# Antibody variants against a folate pathway kinase

The target is 2-amino-4-hydroxy-6-hydroxymethyldihydropteridine pyrophosphokinase from Prevotellaceae: MKSKRVKIVIALGSNVDQEAHIQKAKKWLEATFEDMTFGTSLWTEPIGLSSDKFLNTLGVGYTNVNMERTLLAIKNIERKCGRRVAGSRKGIIAVDIDLLLFDSERLHETDWNRGYVKNLLQQLGVSID

The starting binder is an antibody Fv: VH: QVQLVQSGAEVKKPGASVKVSCKASGYSFKSRHIHWVRQAPGQGLEWMGYINPSAGDTKYNEKFKGKATMTSDTSASTAYMELSSLRSDDTAVYYCARGDSRAPGALAYWGQGTTVTVSS VL: DIVMTQSPSTLSASVGDRVTITCKASQSIYINLAWYQQKPGKAPKLLISDASNLQSGVPSRFSGSGSGTEFTLTISSLQPDDFATYFCQQYEDLSFTFGQGTKLEIK

Predicted complex (target, then binder):
Amino acid sequence: MKSKRVKIVIALGSNVDQEAHIQKAKKWLEATFEDMTFGTSLWTEPIGLSSDKFLNTLGVGYTNVNMERTLLAIKNIERKCGRRVAGSRKGIIAVDIDLLLFDSERLHETDWNRGYVKNLLQQLGVSID
Amino acid sequence: QVQLVQSGAEVKKPGASVKVSCKASGYSFKSRHIHWVRQAPGQGLEWMGYINPSAGDTKYNEKFKGKATMTSDTSASTAYMELSSLRSDDTAVYYCARGDSRAPGALAYWGQGTTVTVSS
Amino acid sequence: DIVMTQSPSTLSASVGDRVTITCKASQSIYINLAWYQQKPGKAPKLLISDASNLQSGVPSRFSGSGSGTEFTLTISSLQPDDFATYFCQQYEDLSFTFGQGTKLEIK
Repeated sequence: MKSKRVKIVIALGSNVDQEAHIQKAKKWLEATFEDMTFGTSLWTEPIGLSSDKFLNTLGVGYTNVNMERTLLAIKNIERKCGRRVAGSRKGIIAVDIDLLLFDSERLHETDWNRGYVKNLLQQLGVSID
Repeated sequence: QVQLVQSGAEVKKPGASVKVSCKASGYSFKSRHIHWVRQAPGQGLEWMGYINPSAGDTKYNEKFKGKATMTSDTSASTAYMELSSLRSDDTAVYYCARGDSRAPGALAYWGQGTTVTVSS
Repeated sequence: DIVMTQSPSTLSASVGDRVTITCKASQSIYINLAWYQQKPGKAPKLLISDASNLQSGVPSRFSGSGSGTEFTLTISSLQPDDFATYFCQQYEDLSFTFGQGTKLEIK
């Protein structure tokens, strides 16, 4: 099978054992996708949650499968990193991993306007409209 | 087309070392991890570890720490696995393999295998 | 390590038969399971990933199912080319493990 690879941008965020969870997620993303490069980790205040601060980063890389399969892979990585938050763990996010860009399609549009996202996109050389 | 081509069979005496190569083509070598898998005669498959050619970092199955050393040469698009202090129970076929983005632990591409025989 | 146990170890069957091979994990691996076919003197060939996703170029008579701790590989109508050894493999964590193998022989 010949597959064309497409560019992806992935956001990571964690509000518990933040550095360890982010590092574990990075290792899985590097094992899954091609040429993953991550920006610096940045702290933010939680939005809509009563929790500790979030540690965030973005990764840029490539996938050689379609969007549906890329999203499934990301969901699987979240699960492996402990994102099984039942109602008994209010506000605890081991790691959120969100696909922001697949080729030319932007996802999670409101996130693109957040200050830390803009900072990291510029750091990683991703064009902003 | 992705291809992984391994070095030829080796016959060694106990106590020696051996370095198996895995030359990659058909993709950007630095873009994917290279895994090593062992298969002893008449037995199953055993994951040994991987190397990330982009950063040079490795992860080893604990069983092979101290026995196996995984390296790469990006200018030659080649991964290496060296086995030290060979014993007769190191006799096996050694494969290199690579995954894809569908399932990173599912090894979609395999080298042809390198038979290492350790005998007195 | 997550232990993967296959059954049976050897299976005798005839061309045209429907066969199933099972694989059990010592703990939940969700759907993070692959199936491989290996013929004597050859490298393993990936057949199925994520428990049920058939690889490109693999005949549709192969299928996989299961999640959690129990998985099956099914060949709906055996062909001469299918006599081989089959392995399952988990990738729930980065310490990958394989089942011991199931040798499928001609009866």

The target site spans a helical stretch containing K27, W28, A31 and T32, the adjoining loop from E34 to T37, another loop at N64 and V65, and a helical face carrying R69, N76, R79 and K80. Binder residues are labelled heavy or light, and numbering is sequential along each chain.

All structures and outcomes here come from computation, not experiment. Each variant builds on the working design, the best one so far.

## Light Y30D+E92D

Light Y30 in CDR-L1 rests against target N76 and R79, while light E92 in CDR-L3 forms a salt bridge with that same arginine. With both changed to aspartate, the variant ranks far lower. No reliable pose emerges, and the effects of the two substitutions cannot be separated.

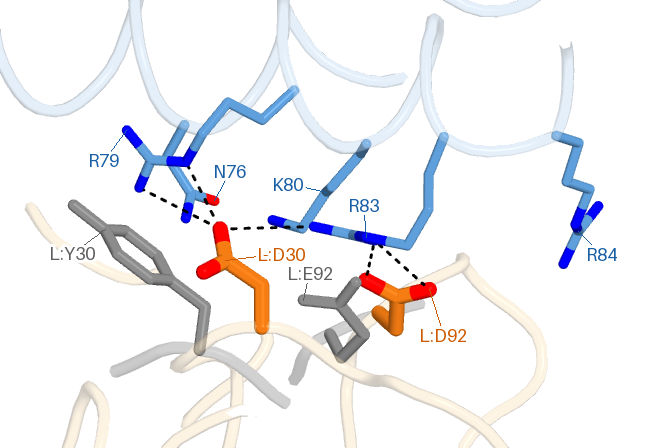
Light Y30D+E92D near target N76, R79 and K80, with old side chains gray, new ones orange and target residues blue. These views use one predicted model apiece and draw its polar contacts as dashes; a bond that most other predictions lack is treated as absent in the text.

## Light E92D

This variant only shortens light E92, the partner of target R79. The ranking is about level, so the working design stays. The aspartate pairs with target R84 instead, which may compensate. This suggests that the previous drop involves losing light Y30, alone or in combination.

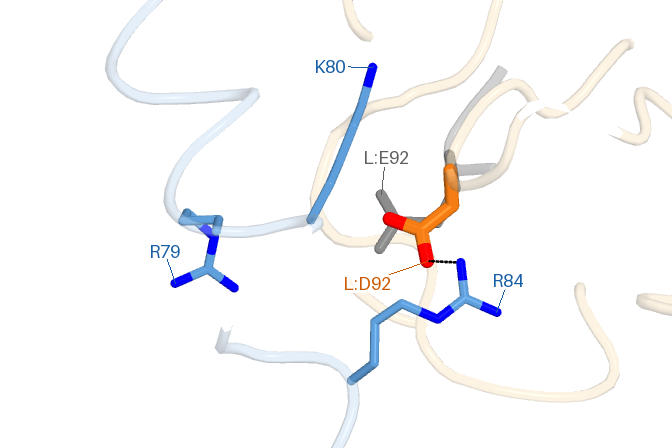
Light E92D beside target R79, K80 and R84.

## Heavy P104Y

Tyrosine replaces heavy P104, a CDR-H3 residue lying against target W28 and T32. The modelled interface deteriorates sharply, leaving the antibody's placement uncertain. The larger ring may not fit, or the loop may need proline's rigidity.

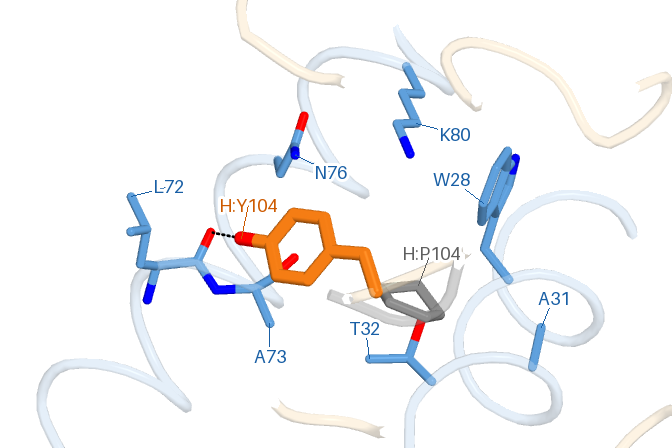
Heavy P104Y among target residues including W28, T32 and N76.

## Heavy R32Y

In CDR-H1, heavy R32 hydrogen-bonds to the backbone of target T32 and leans on target E34. The predicted effect of tyrosine here is strongly negative, with no dependable pose. A flexible, positive side chain probably suits this acidic neighbourhood better.

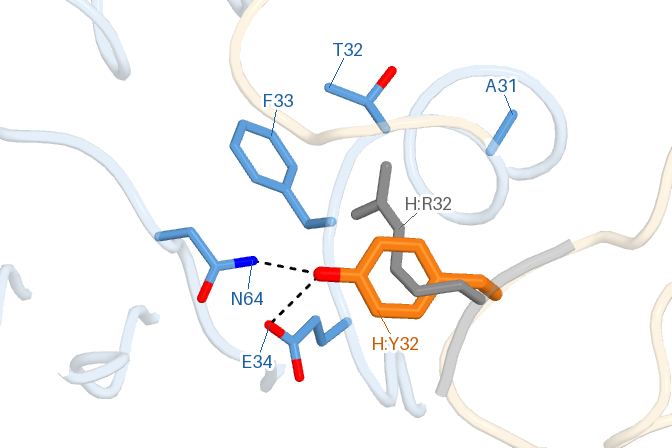
Heavy R32Y with target T32, F33 and E34.

## Heavy R98H + light N32D

Heavy R98 in CDR-H3 only grazes target N64, whereas light N32 in CDR-L1 hydrogen-bonds to target N76 and contacts target K80. The double substitution ranks far lower. The complex cannot be modelled with confidence, and either change could be responsible.

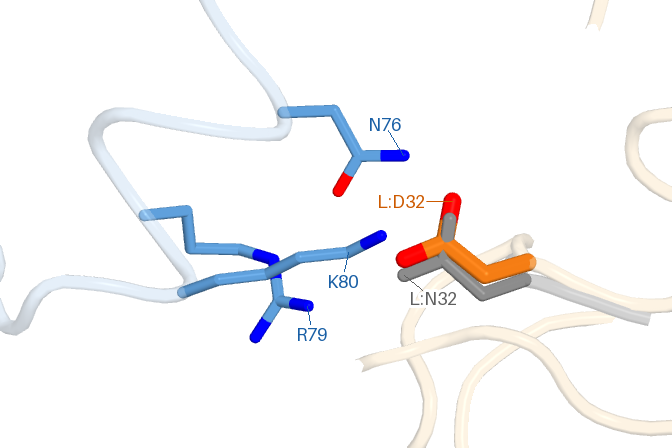
Light N32D, laid onto the earlier design's pose, near target N76, R79 and K80.

## Heavy S54H

Heavy S54 in CDR-H2 makes no consistent contact with the target. With histidine there, the modelled interface improves, and this variant becomes the working design.

The ring settles against target D35 and hydrogen-bonds to the backbone of target M36. Histidine apparently spans a gap that serine cannot. Nearby, heavy S31 gains hydrogen bonds to target R5 and D35, and heavy H33 to the backbone of target E30, although light N53 loses its bond to target R69.

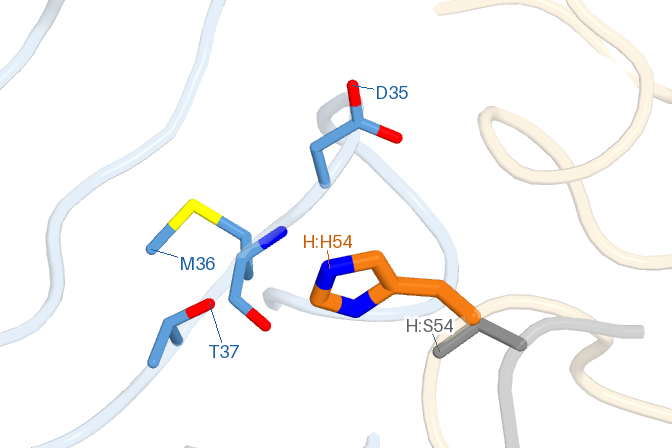
Heavy S54H alongside target D35, M36 and T37.

## Heavy S101K

Heavy S101 in CDR-H3 hydrogen-bonds to target N64 and the target T32 backbone, nestling against target F33 and V65. The lysine variant ranks much lower and yields no trustworthy pose. A long, charged side chain is probably hard to accommodate in this niche.

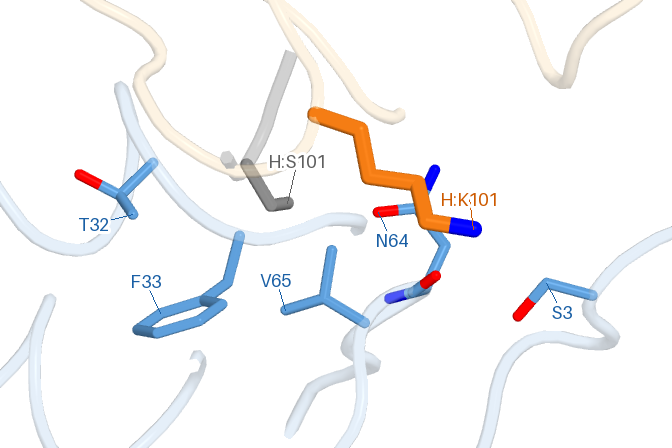
Heavy S101K, superimposed on the earlier design's pose, with target T32, F33, N64 and V65.

## Heavy N52H+D57E

Both positions lie in CDR-H2. Heavy N52 brushes target E30, and heavy D57 pairs with target K27 while sitting near the like charge of target E30. The predicted effect is roughly neutral, and neither substitution is kept.

Both new residues repeat the old contacts, so the likely repulsion remains. Heavy S101 gains contacts while heavy S31 and H33 lose their recent hydrogen bonds, perhaps an even trade.

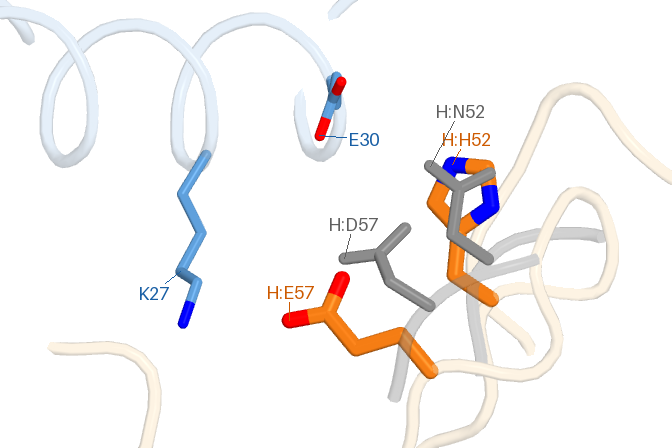
Heavy N52H+D57E near target K27 and E30.

## Light N32R

Arginine takes the place of light N32, the hydrogen-bond partner of target N76. The modelled interface deteriorates severely, and no clear pose is found. Extra bulk and positive charge near target R79 and K80 are plausible causes.

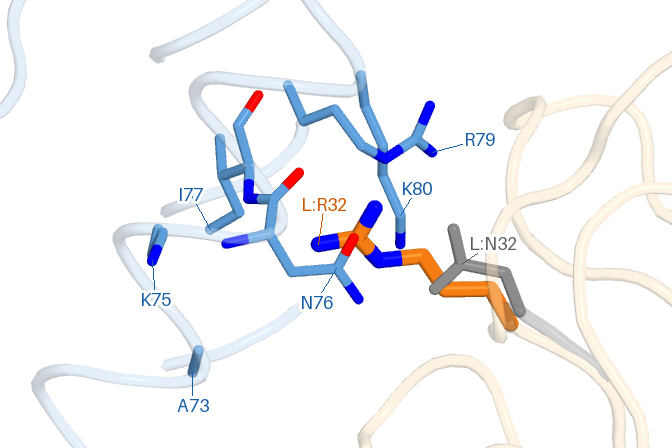
Light N32R, placed on the earlier design's pose, with target N76, R79 and K80.

## Heavy K30T + light L94F

Heavy K30 in CDR-H1 has only glancing contact with target D35, and light L94 in CDR-L3 sits against target K27 and W28. Together, the substitutions rank higher, and both enter the working design.

The threonine stays peripheral, while the phenylalanine keeps leucine's contacts and also reaches target A31. Broader nonpolar packing may outweigh the polar contacts lost at heavy S31 and R32, but neither substitution can be credited alone.

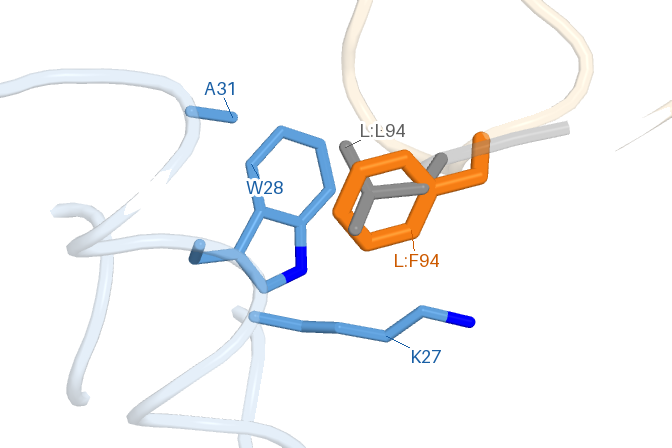
Light L94F beside target K27, W28 and A31.

## Light N32D

Light N32, still hydrogen-bonded to target N76, now becomes aspartate on its own. The predicted effect is negative. Salt bridges to target R79 and K80 replace the hydrogen bond, while heavy R32 and S101 lose contacts. The neutral amide seems to fit better, even beside positive charges.

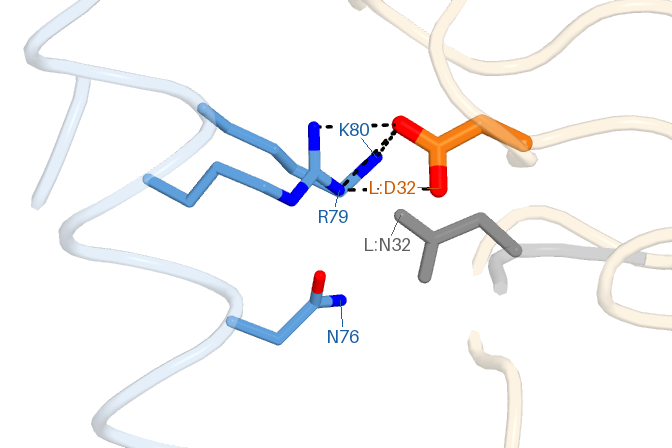
Light N32D with target N76, R79 and K80.

## Light D50S

Light D50 in CDR-L2 forms a salt bridge with target R69. Changing it to serine gives a variant that ranks lower. Serine finds no lasting partner, and the missing charge pair probably costs more than is recovered by new salt bridges at heavy R32 and D57.

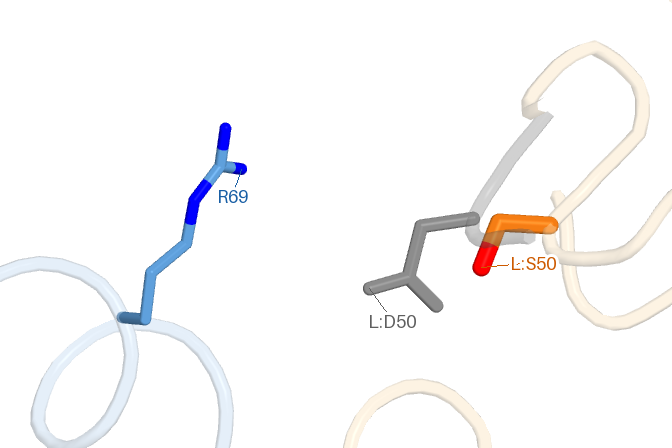
Light D50S and target R69.

## Light E92D in the updated working design

Light E92, paired with target R79, is again shortened to aspartate. This time the modelled interface deteriorates. The aspartate bridges to both target R79 and R83, so its own contacts do not explain the decline, though heavy S101 loses a hydrogen bond to the backbone of target N64.

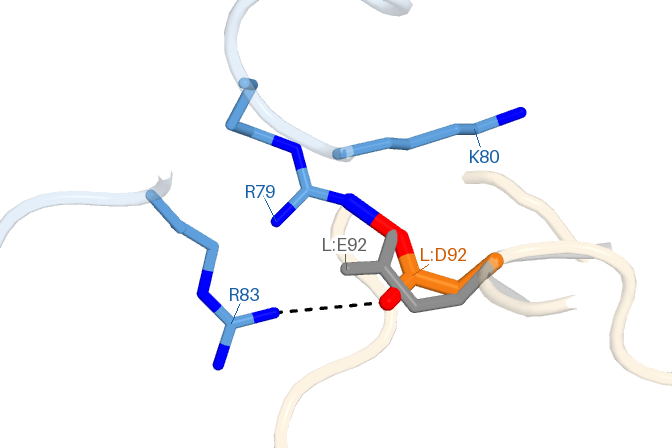
Light E92D near target R79, K80 and R83.

## Light D93V

Light D93 in CDR-L3 only skims target W28. With valine there, the variant ranks far lower and has no convincing pose. So slight a contact offers little explanation, but a branched side chain might distort the loop.

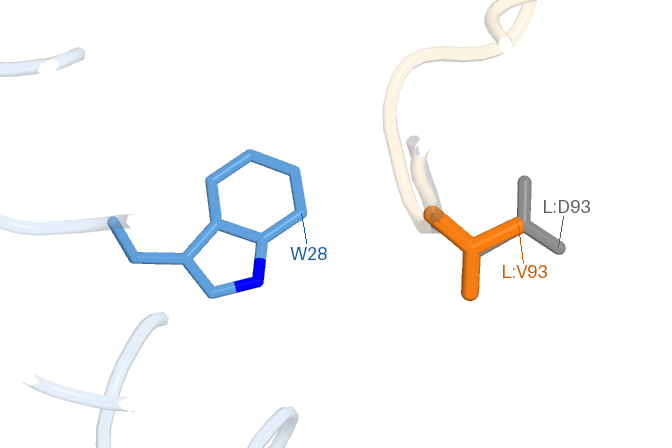
Light D93V next to target W28.

## Light E92Y

Tyrosine replaces light E92, removing the charge that pairs with target R79. The predicted effect is strongly negative, and the pose is unresolved. Aspartate does less harm here, which suggests that negative charge matters, although tyrosine's bulk may also contribute.

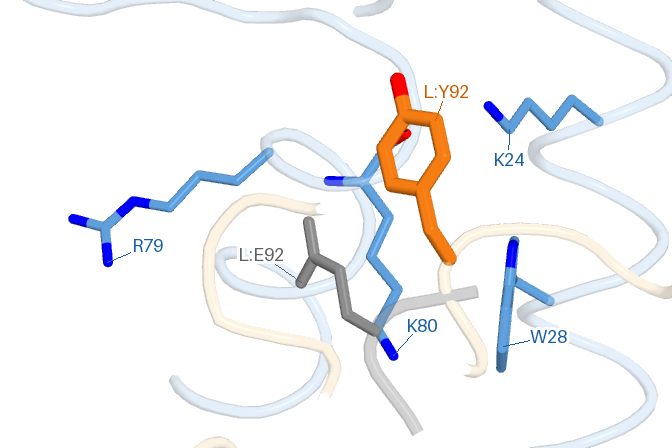
Light E92Y with target K24, W28, R79 and K80.

## Light N32D+F94L

Light N32 bonds to target N76, and light F94 covers target K27, W28 and A31. With aspartate and the original leucine in their places, the variant ranks lower.

The aspartate pairs with target K80, and the leucine falls short of target A31. Because light N32D is already unfavourable alone, this result does not establish what the phenylalanine contributes.

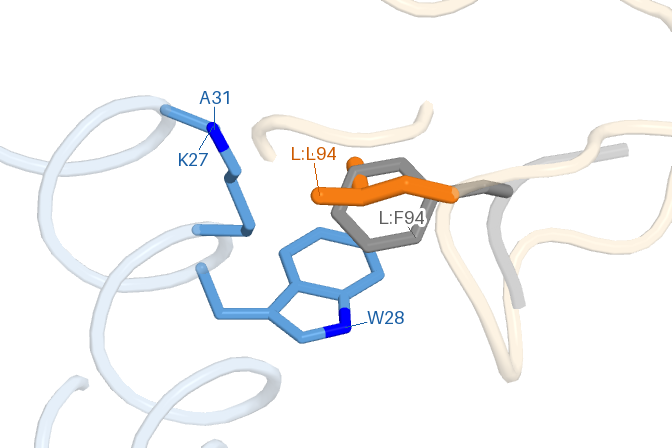
Light F94L alongside target K27, W28 and A31.

## Heavy G105L

Heavy G105 in CDR-H3 has no side chain and no persistent target contact. With leucine, the modelled interface improves greatly, and the substitution is kept.

The leucine lies against target W28 and A31, probably burying nonpolar surface that glycine leaves uncovered. Heavy H54 also gains contacts with target D35, M36 and T37, while heavy S101 gives up some of its own.

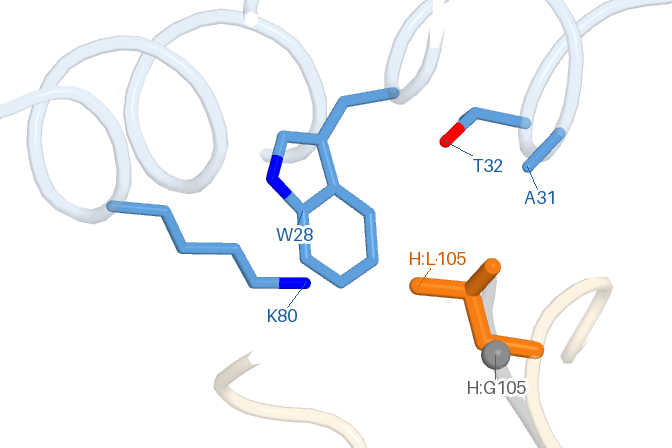
Heavy G105L among target W28, A31, T32 and K80.

## The final design

The best design overall carries heavy K30T+S54H+G105L and light L94F. It ranks far higher than the start, with a confidently predicted interface.

Its sequence is: VH: QVQLVQSGAEVKKPGASVKVSCKASGYSFTSRHIHWVRQAPGQGLEWMGYINPHAGDTKYNEKFKGKATMTSDTSASTAYMELSSLRSDDTAVYYCARGDSRAPLALAYWGQGTTVTVSS VL: DIVMTQSPSTLSASVGDRVTITCKASQSIYINLAWYQQKPGKAPKLLISDASNLQSGVPSRFSGSGSGTEFTLTISSLQPDDFATYFCQQYEDFSFTFGQGTKLEIK

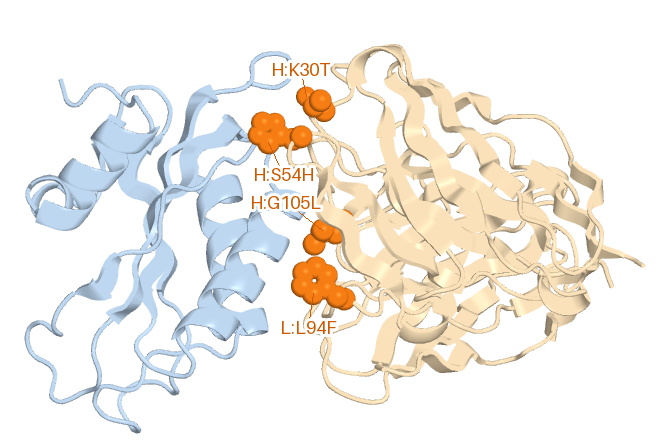
The whole final complex, with the target pale blue, the binder pale orange and side chains that differ from the start as orange spheres.

## What this target wants from a binder

The predictions favour nonpolar coverage around target W28 and A31. Leucine at heavy 105 is the clearest case, with heavy P104 and light F94 and F96 packing alongside. At the neighbouring target loop, they favour side chains that can reach it and form hydrogen bonds: histidine at heavy 54 for target D35 to T37, and arginine at heavy 32 for target T32 and E34.

On the basic helical face, the preferred acids are light D50 opposite target R69 and light E92 opposite target R79. Target N76 is best matched by neutral light N32, probably helped by light Y30.

The predictions argue against either charge at light 32, tyrosine at heavy 32, heavy 104 or light 92, lysine in place of the small heavy S101, and valine at light 93. Extra salt bridges alone do not ensure a higher rank. The predicted gains come with added packing where the binder previously falls short of the target.